# Tuning a minibinder against a HicB family antitoxin

The surface this binder covers runs from a patch of strands and an adjoining loop, across a helix, to a charged helical stretch near the target's C-terminus. The target is a type II toxin-antitoxin system HicB family antitoxin from Lactobacillus helveticus, and the 70-residue minibinder meets it mainly through its third helix. Nothing here is measured: both the structures and the effects on binding are computed.

Target sequence: MILYFEKFHKNSDNQYEVSFPDLEPYAATYGDTLEEAIQSAHDSLTGYLLTEEDFHEEVPTPTDDPEKFKLKEPNFLVPVQVDLQLEREKEENKLVKKKL

Starting binder: MTPEETLDEIERILDTVTDAEELERLMREKVGQVLRELEEQPIPPIKRIAATVKLRRYMPLGMKAIEVLQ

Structure prediction before any mutation:
């Protein structure tokens, strides 16, 4: 399991823009609802981490104290956890299914 | 088409196409299309970043899928 904090910003069109302060600008995404933005952010973070692992790149160490980000109202933080081994297994299972 | 719509097609192609030569042809076509759309269209910054992030994952996935199917 690996955990990064994601920062939410609700724009003037009522969409949720999501960024990861430790990863800027990578893995940033958006959603039309909070639920969609949360799912999109998990998918985006997962894809980023799998790609960096594929290319044998190191990723930034996650910041574990959210107060260090110095957020401005009304932006807010949500923690996101990724089980990278599980996500890798899911991806590999999809590739095996294509062969069948 | 918007970059988002073309990226949705890439995801569908990755999920459904089972011929390696067809997958390679479609991936080359659609990746090139996304890049042109990003260059030519007025895209909000967050959507441009989100499209680039998706493309960065889909390209190696496409290469892996082609290799599996060969």
């Amino acid at each position: 399991m690996i955990l990064y904090f994601e920062k939410f910003h609700k724009n003037s069109d009522n969409q949720y823009e999501v960024s990861f302060p430790d990863l800027e600008p990578y893995a940033a995404t958006y959603g039309d609802t909070l639920e969609e933005a949360i799912q999109s952010a998990h998918d985006s973070l997962t894809g980023y981490l799998l790609t960096e692992e594929d290319f044998h790149e190191e990723v930034p160490t996650p910041t574990d104290d959210p107060e260090k980000f110095k957020l401005k109202e009304p932006n807010f933080l949500v923690p996101v956890q990724v089980d990278l081994q599980l996500e890798r297994e899911k991806e590999e299972n999809k590739l095996v299914k294509k062969k069948l | 088409m918007t970059p988002e719509e073309t990226l949705d097609e890439i995801e569908r192609i990755l999920d459904t196409v089972t011929d390696a030569e067809e997958l390679e042809r479609l991936m080359r076509e659609k990746v090139g299309q996304v890049l042109r759309e990003l260059e030519e269209q007025p895209i909000p910054p967050i959507k441009r970043i989100a499209a680039t992030v998706k493309l960065r994952r889909y390209m190696p996935l496409g290469m892996k899928a082609i290799e599996v199917l060969q």

Each trial makes substitutions in the best binder so far, called the template, and is judged against it.

## 1. A50->H

Binding to the target after A50->H is predicted to be much improved. Alanine only rests against target Y30, while histidine keeps that contact and adds a hydrogen bond to target T29, probably anchoring helix 3 to the strand. Binder E4 also comes against target Y30, and binder I46 against target A28. H50 enters the template.

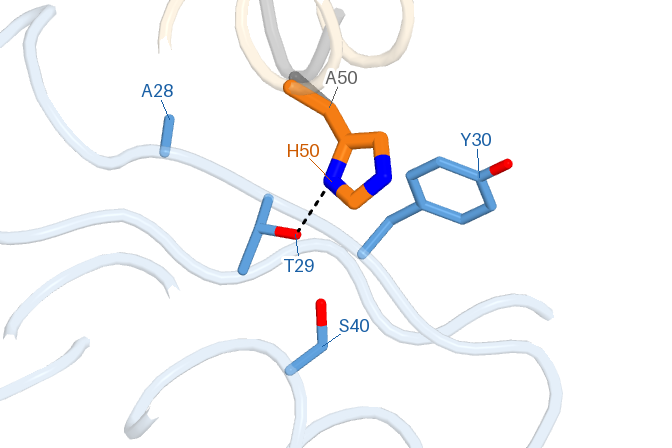
A50->H beside target A28, T29, Y30 and S40, with the old side chain gray, the new one orange and target residues blue. The close-ups each come from a single predicted structure, whose polar contacts are dashed; the text counts only contacts that most of the models share.

## 2. P60->V

Predicted binding with P60->V improves. The helix 3 proline only grazes target D54, whereas valine sits against target F55, and binder V53 picks up target Y48. Both the nonpolar contact and the removal of a proline from a helix could contribute. V60 is carried forward.

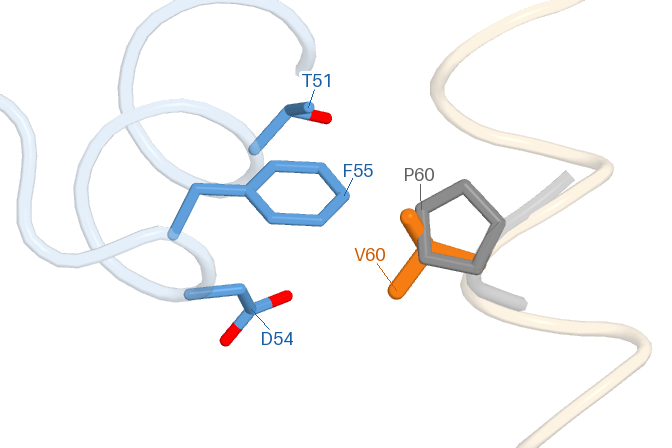
P60->V with target T51, D54 and F55.

## 3. E4->F, I46->M and I49->F

Under E4->F, I46->M and I49->F, modelled binding is far worse. In helix 1, position 4 loses its hydrogen bond and packing with target Y30. In helix 3, M46 keeps the same partners, and F49 adds target P25 to A28. The lost Y30 contact is one suspect, but the three effects cannot be separated. The template stands.

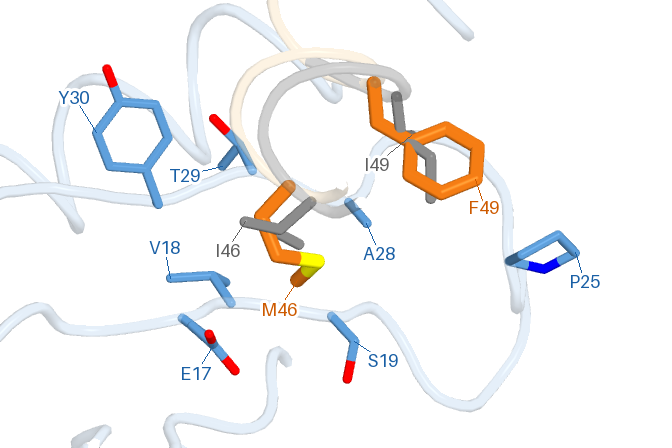
I46->M and I49->F near target E17, P25, A28, T29 and Y30.

## 4. E4->D, V17->T and K64->Y

Binding after E4->D, V17->T and K64->Y is computed to be stronger. D4 retains the hydrogen bond to target Y30, and loop residue T17 retains the backbone bond to target K98. In helix 3, K64 forms a salt bridge with target D54 but lies near the positive target R88. Tyrosine instead hydrogen-bonds to D54 and leans on it, still touching target L95. Relief of repulsion is plausible, though the substitution is not tested alone. All three join the template.

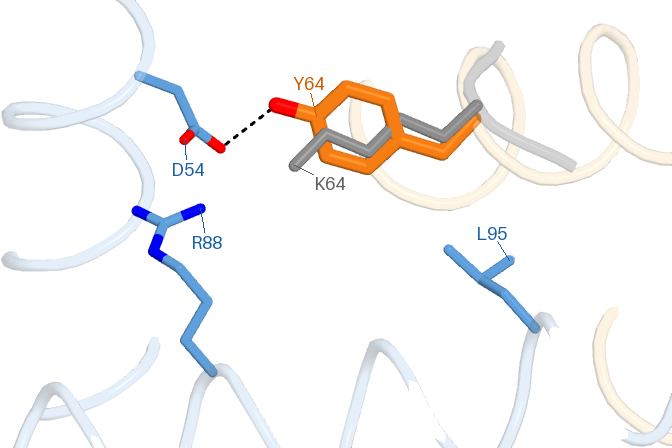
K64->Y among target D54, R88 and L95.

## 5. H50->F

Predicted binding with H50->F worsens sharply. Phenylalanine contacts target T29, Y30 and S44 but cannot make histidine's hydrogen bond to T29. A ring alone appears insufficient here, so H50 stays.

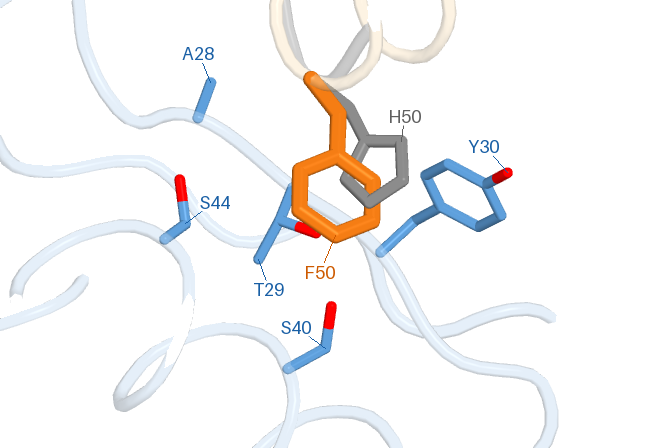
H50->F beside target T29, Y30 and S44.

## 6. L61->Y

Under L61->Y, predicted binding is essentially unaffected. The helix 3 leucine lies against target E91, and tyrosine also reaches target K94 and L95. The wider reach brings no evident benefit, and the template keeps leucine.

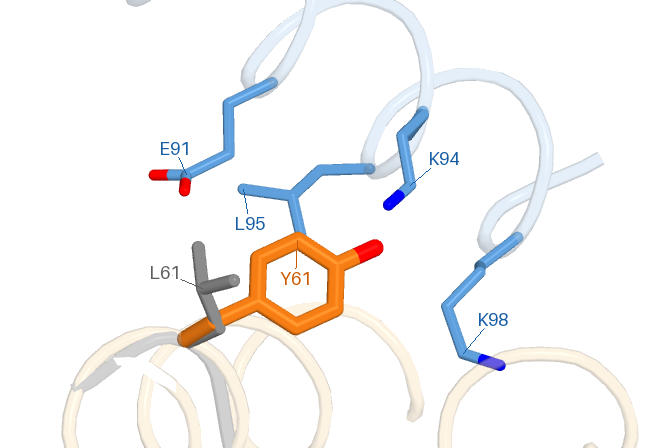
L61->Y with target E91, K94, L95 and K98.

## 7. V68->R

Binding after V68->R is expected to be reduced. Near the end of helix 3, valine touches target K99, while arginine contacts target L95 instead. Binder I46 gains target T29, and binder I49 loses target A27. A positive charge may be unwelcome beside this lysine-rich target helix. Valine remains.

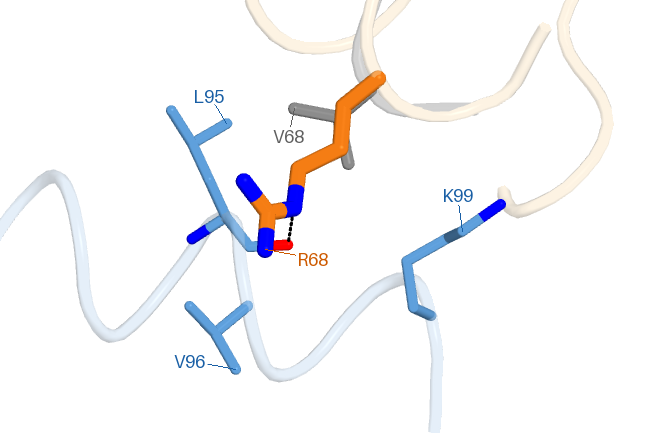
V68->R near target L95, V96 and K99.

## 8. V68->A

Modelled binding with V68->A holds. Alanine still meets target K99, suggesting that little bulk is needed here. With no clear gain, the template is unchanged.

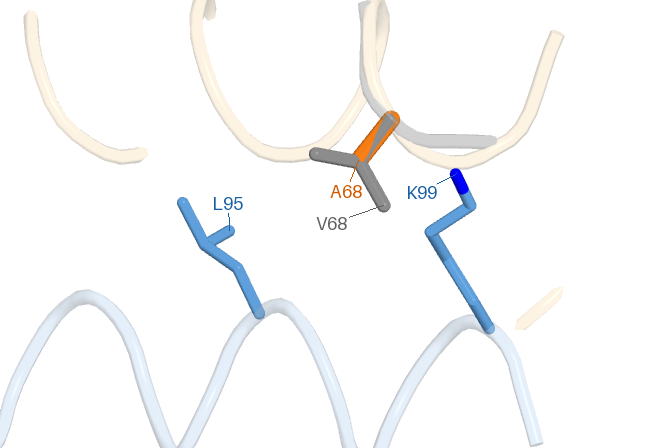
V68->A with target L95 and K99.

## 9. R56->P

Under R56->P, predicted binding is far worse. Arginine lies against target T51 and forms a salt bridge with target E52. The variant cannot be placed reliably on the target, so its contacts are unknown. Proline removes the charge and probably distorts the middle of helix 3. R56 stays.

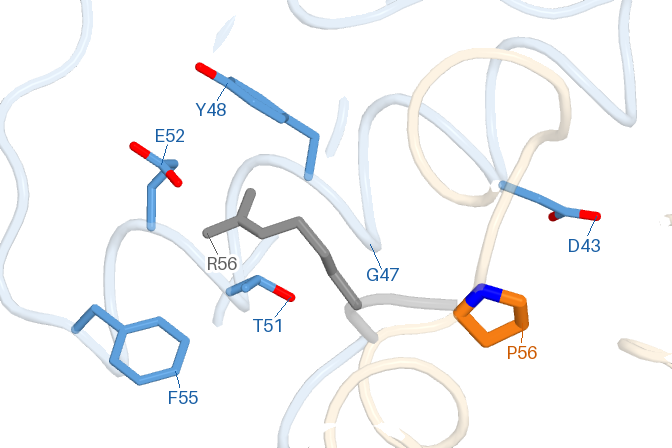
R56->P laid onto the template's pose, near target Y48, T51, E52 and F55.

## 10. D4->E

Binding after D4->E is predicted to be about the same. Either acid hydrogen-bonds to target Y30 and rests against it, and binder I46 additionally touches target T29 in the variant. This suggests that the gain in trial 4 comes from position 17, position 64 or both. D4 is kept.

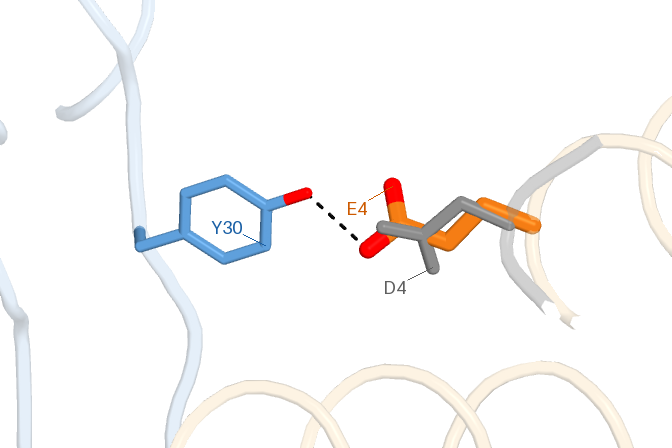
D4->E beside target Y30.

## 11. H50->E

Computed binding with H50->E worsens greatly. Histidine engages target T29 and Y30, but glutamate yields no trustworthy bound arrangement to compare. The cost of burying a negative charge against the strand is a possible cause. The template keeps histidine.

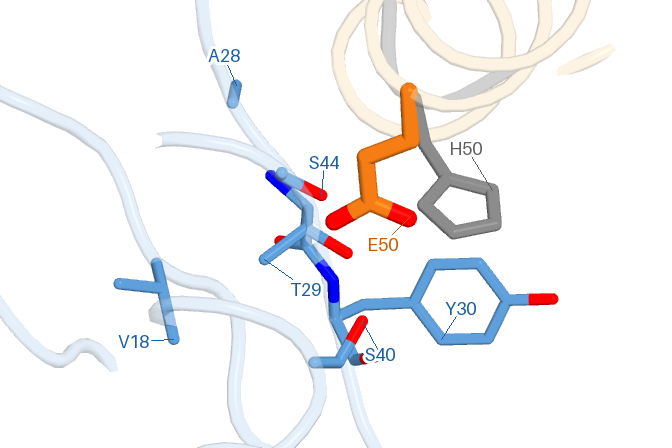
H50->E laid onto the template's pose, near target A28, T29, Y30 and S44.

## 12. V68->I

Under V68->I, modelled binding is much the same. Isoleucine keeps target K99 and adds target L95, without displacing the template. Alanine, valine and isoleucine thus look interchangeable here.

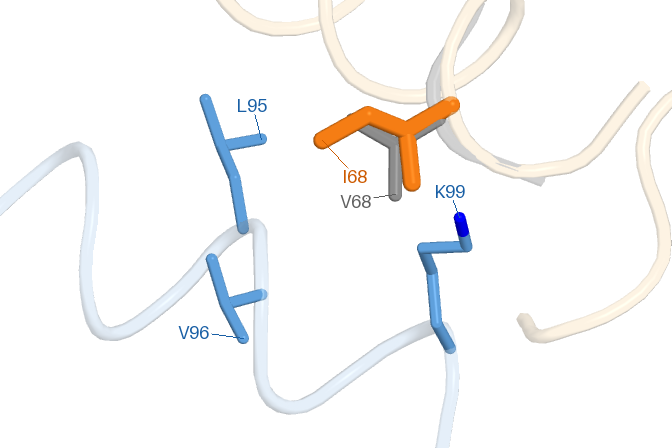
V68->I near target L95, V96 and K99.

## 13. I13->V

Binding after I13->V is expected to be roughly unchanged. Both side chains in helix 1 only brush target K98, so trimming one carbon changes little at the interface. I13 remains.

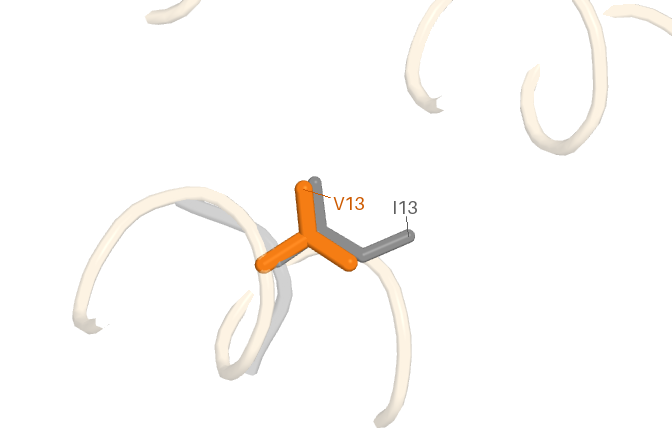
I13->V, with no target residue close enough to draw.

## 14. I49->V

Predicted binding with I49->V holds. Valine covers target A27 and A28 as isoleucine does, so the smaller branched residue seems enough for these two alanines. The template retains I49.

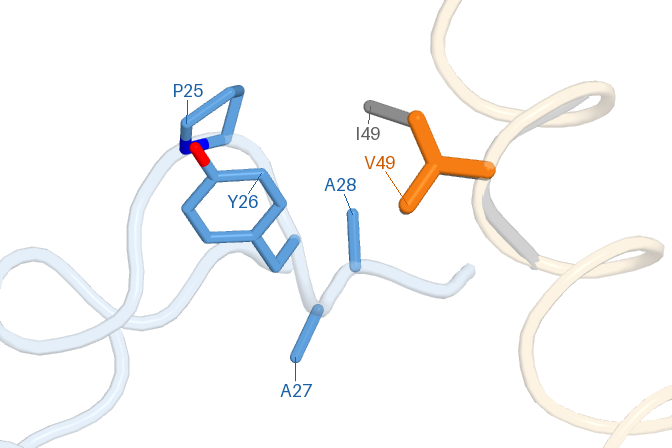
I49->V beside target P25, Y26, A27 and A28.

## 15. R57->Y

Under R57->Y, computed binding is worse. This helix 3 arginine hydrogen-bonds to target T51 and forms salt bridges with target D54 and E91. Tyrosine preserves the packing against target G47 and L50 and hydrogen-bonds to E91, while binder V60 gains target D54. Losing the salt bridges and the T51 bond apparently outweighs escaping the like charge of target R88. R57 stays.

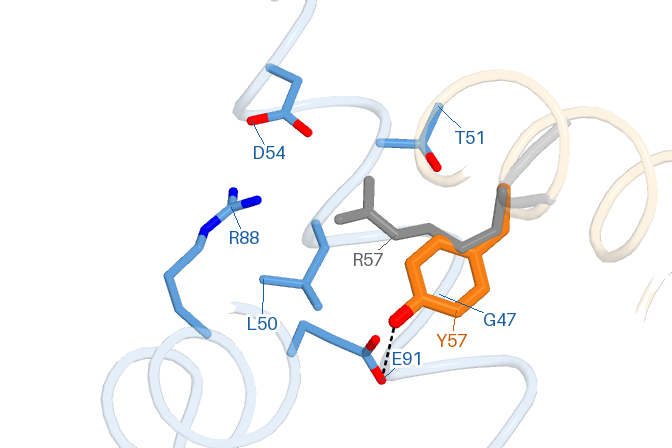
R57->Y among target G47, L50, T51, D54, R88 and E91.

## 16. H50->N

Binding after H50->N is predicted to be reduced. Asparagine keeps the hydrogen bond to target T29 and the contacts with T29 and Y30, and its backbone bonds to that of target A28. These contacts do not explain the drop, though histidine's ring may fill the space better. The loss is milder than with phenylalanine or glutamate, and H50 remains.

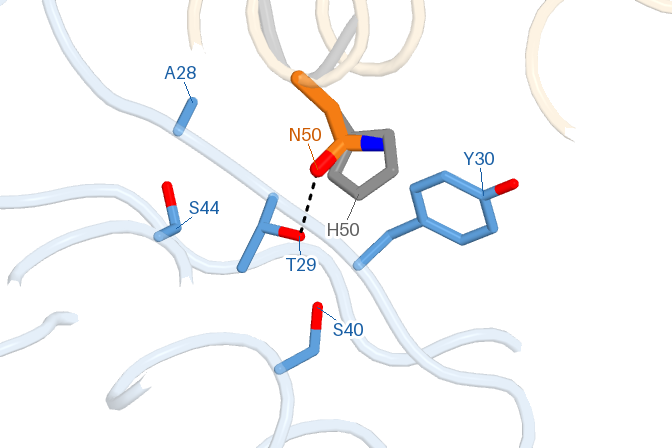
H50->N beside target A28, T29 and Y30.

## 17. I13->V, L23->K and L61->F

Modelled binding with I13->V, L23->K and L61->F worsens sharply. V13 has no lasting target contact, position 23 in helix 2 shifts its faint contact from target K98 to K94 and L95, and F61 adds target L95. Binder L14 and T17 both lose their backbone bonds to target K98. Since I13->V alone and tyrosine at 61 are tolerated, suspicion falls on the new lysine near target lysines, but it is not isolated. None is kept.

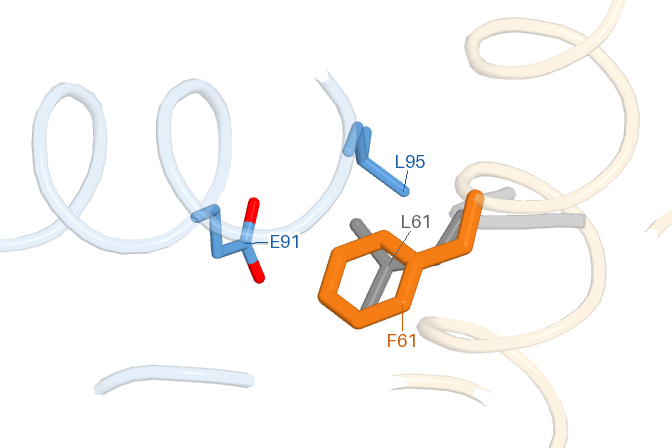
L61->F with target E91 and L95.

## 18. L14->T, Y64->D and V68->E

Under L14->T, Y64->D and V68->E, predicted binding is far worse. T14 in helix 1 keeps the backbone bond to target K98. D64 loses target D54 and only skims target L95, while E68 hardly reaches target K99. Thinner packing, repulsion from target D54 or poorer support within the binder could each contribute. The template stands.

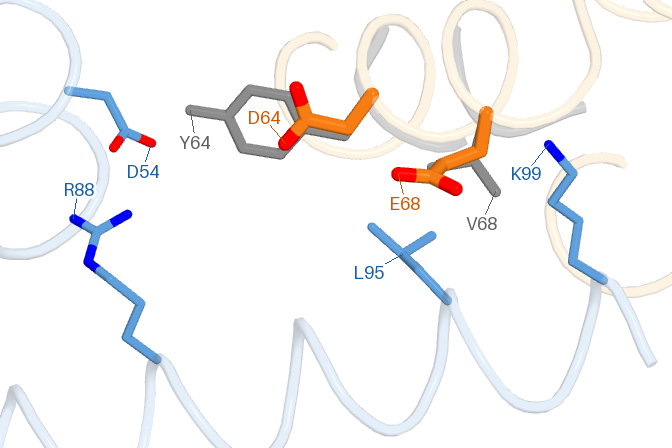
Y64->D and V68->E near target D54, R88, L95 and K99.

## The best design and what the target wants

The best design comes from trial 4. It carries E4->D, V17->T, A50->H, P60->V and K64->Y, and is predicted to bind far better than the start, with a confidently modelled interface.

Final binder: MTPDETLDEIERILDTTTDAEELERLMREKVGQVLRELEEQPIPPIKRIHATVKLRRYMVLGMYAIEVLQ

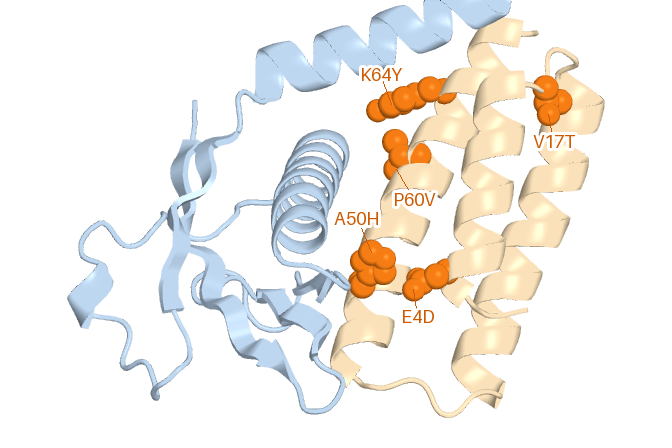
The final complex, with the target pale blue, the binder pale orange and side chains that differ from the start as orange spheres.

The predictions favor a continuous helix 3 with well-placed polar anchors. Binder position 50 does best with histidine, which offers both a ring and a hydrogen bond at target T29 and Y30. Arginines at binder 56 and 57 suit the target acids E52, D54 and E91, and valine at 60 suits target F55. Tyrosine at 64 fits target D54 and L95, though its support comes from combined substitutions. At the edges, the favored designs keep an acid at binder 4 for target Y30, and backbone bonds from binder 14 and 17 to target K98.

Binder positions 13, 49 and 68 tolerate the aliphatic swaps tried, and 61 accepts tyrosine. The predictions disfavor proline at 56 or 60, replacing H50, tyrosine at 57 and arginine at 68, and less certainly lysine at 23 or acids at 64 and 68.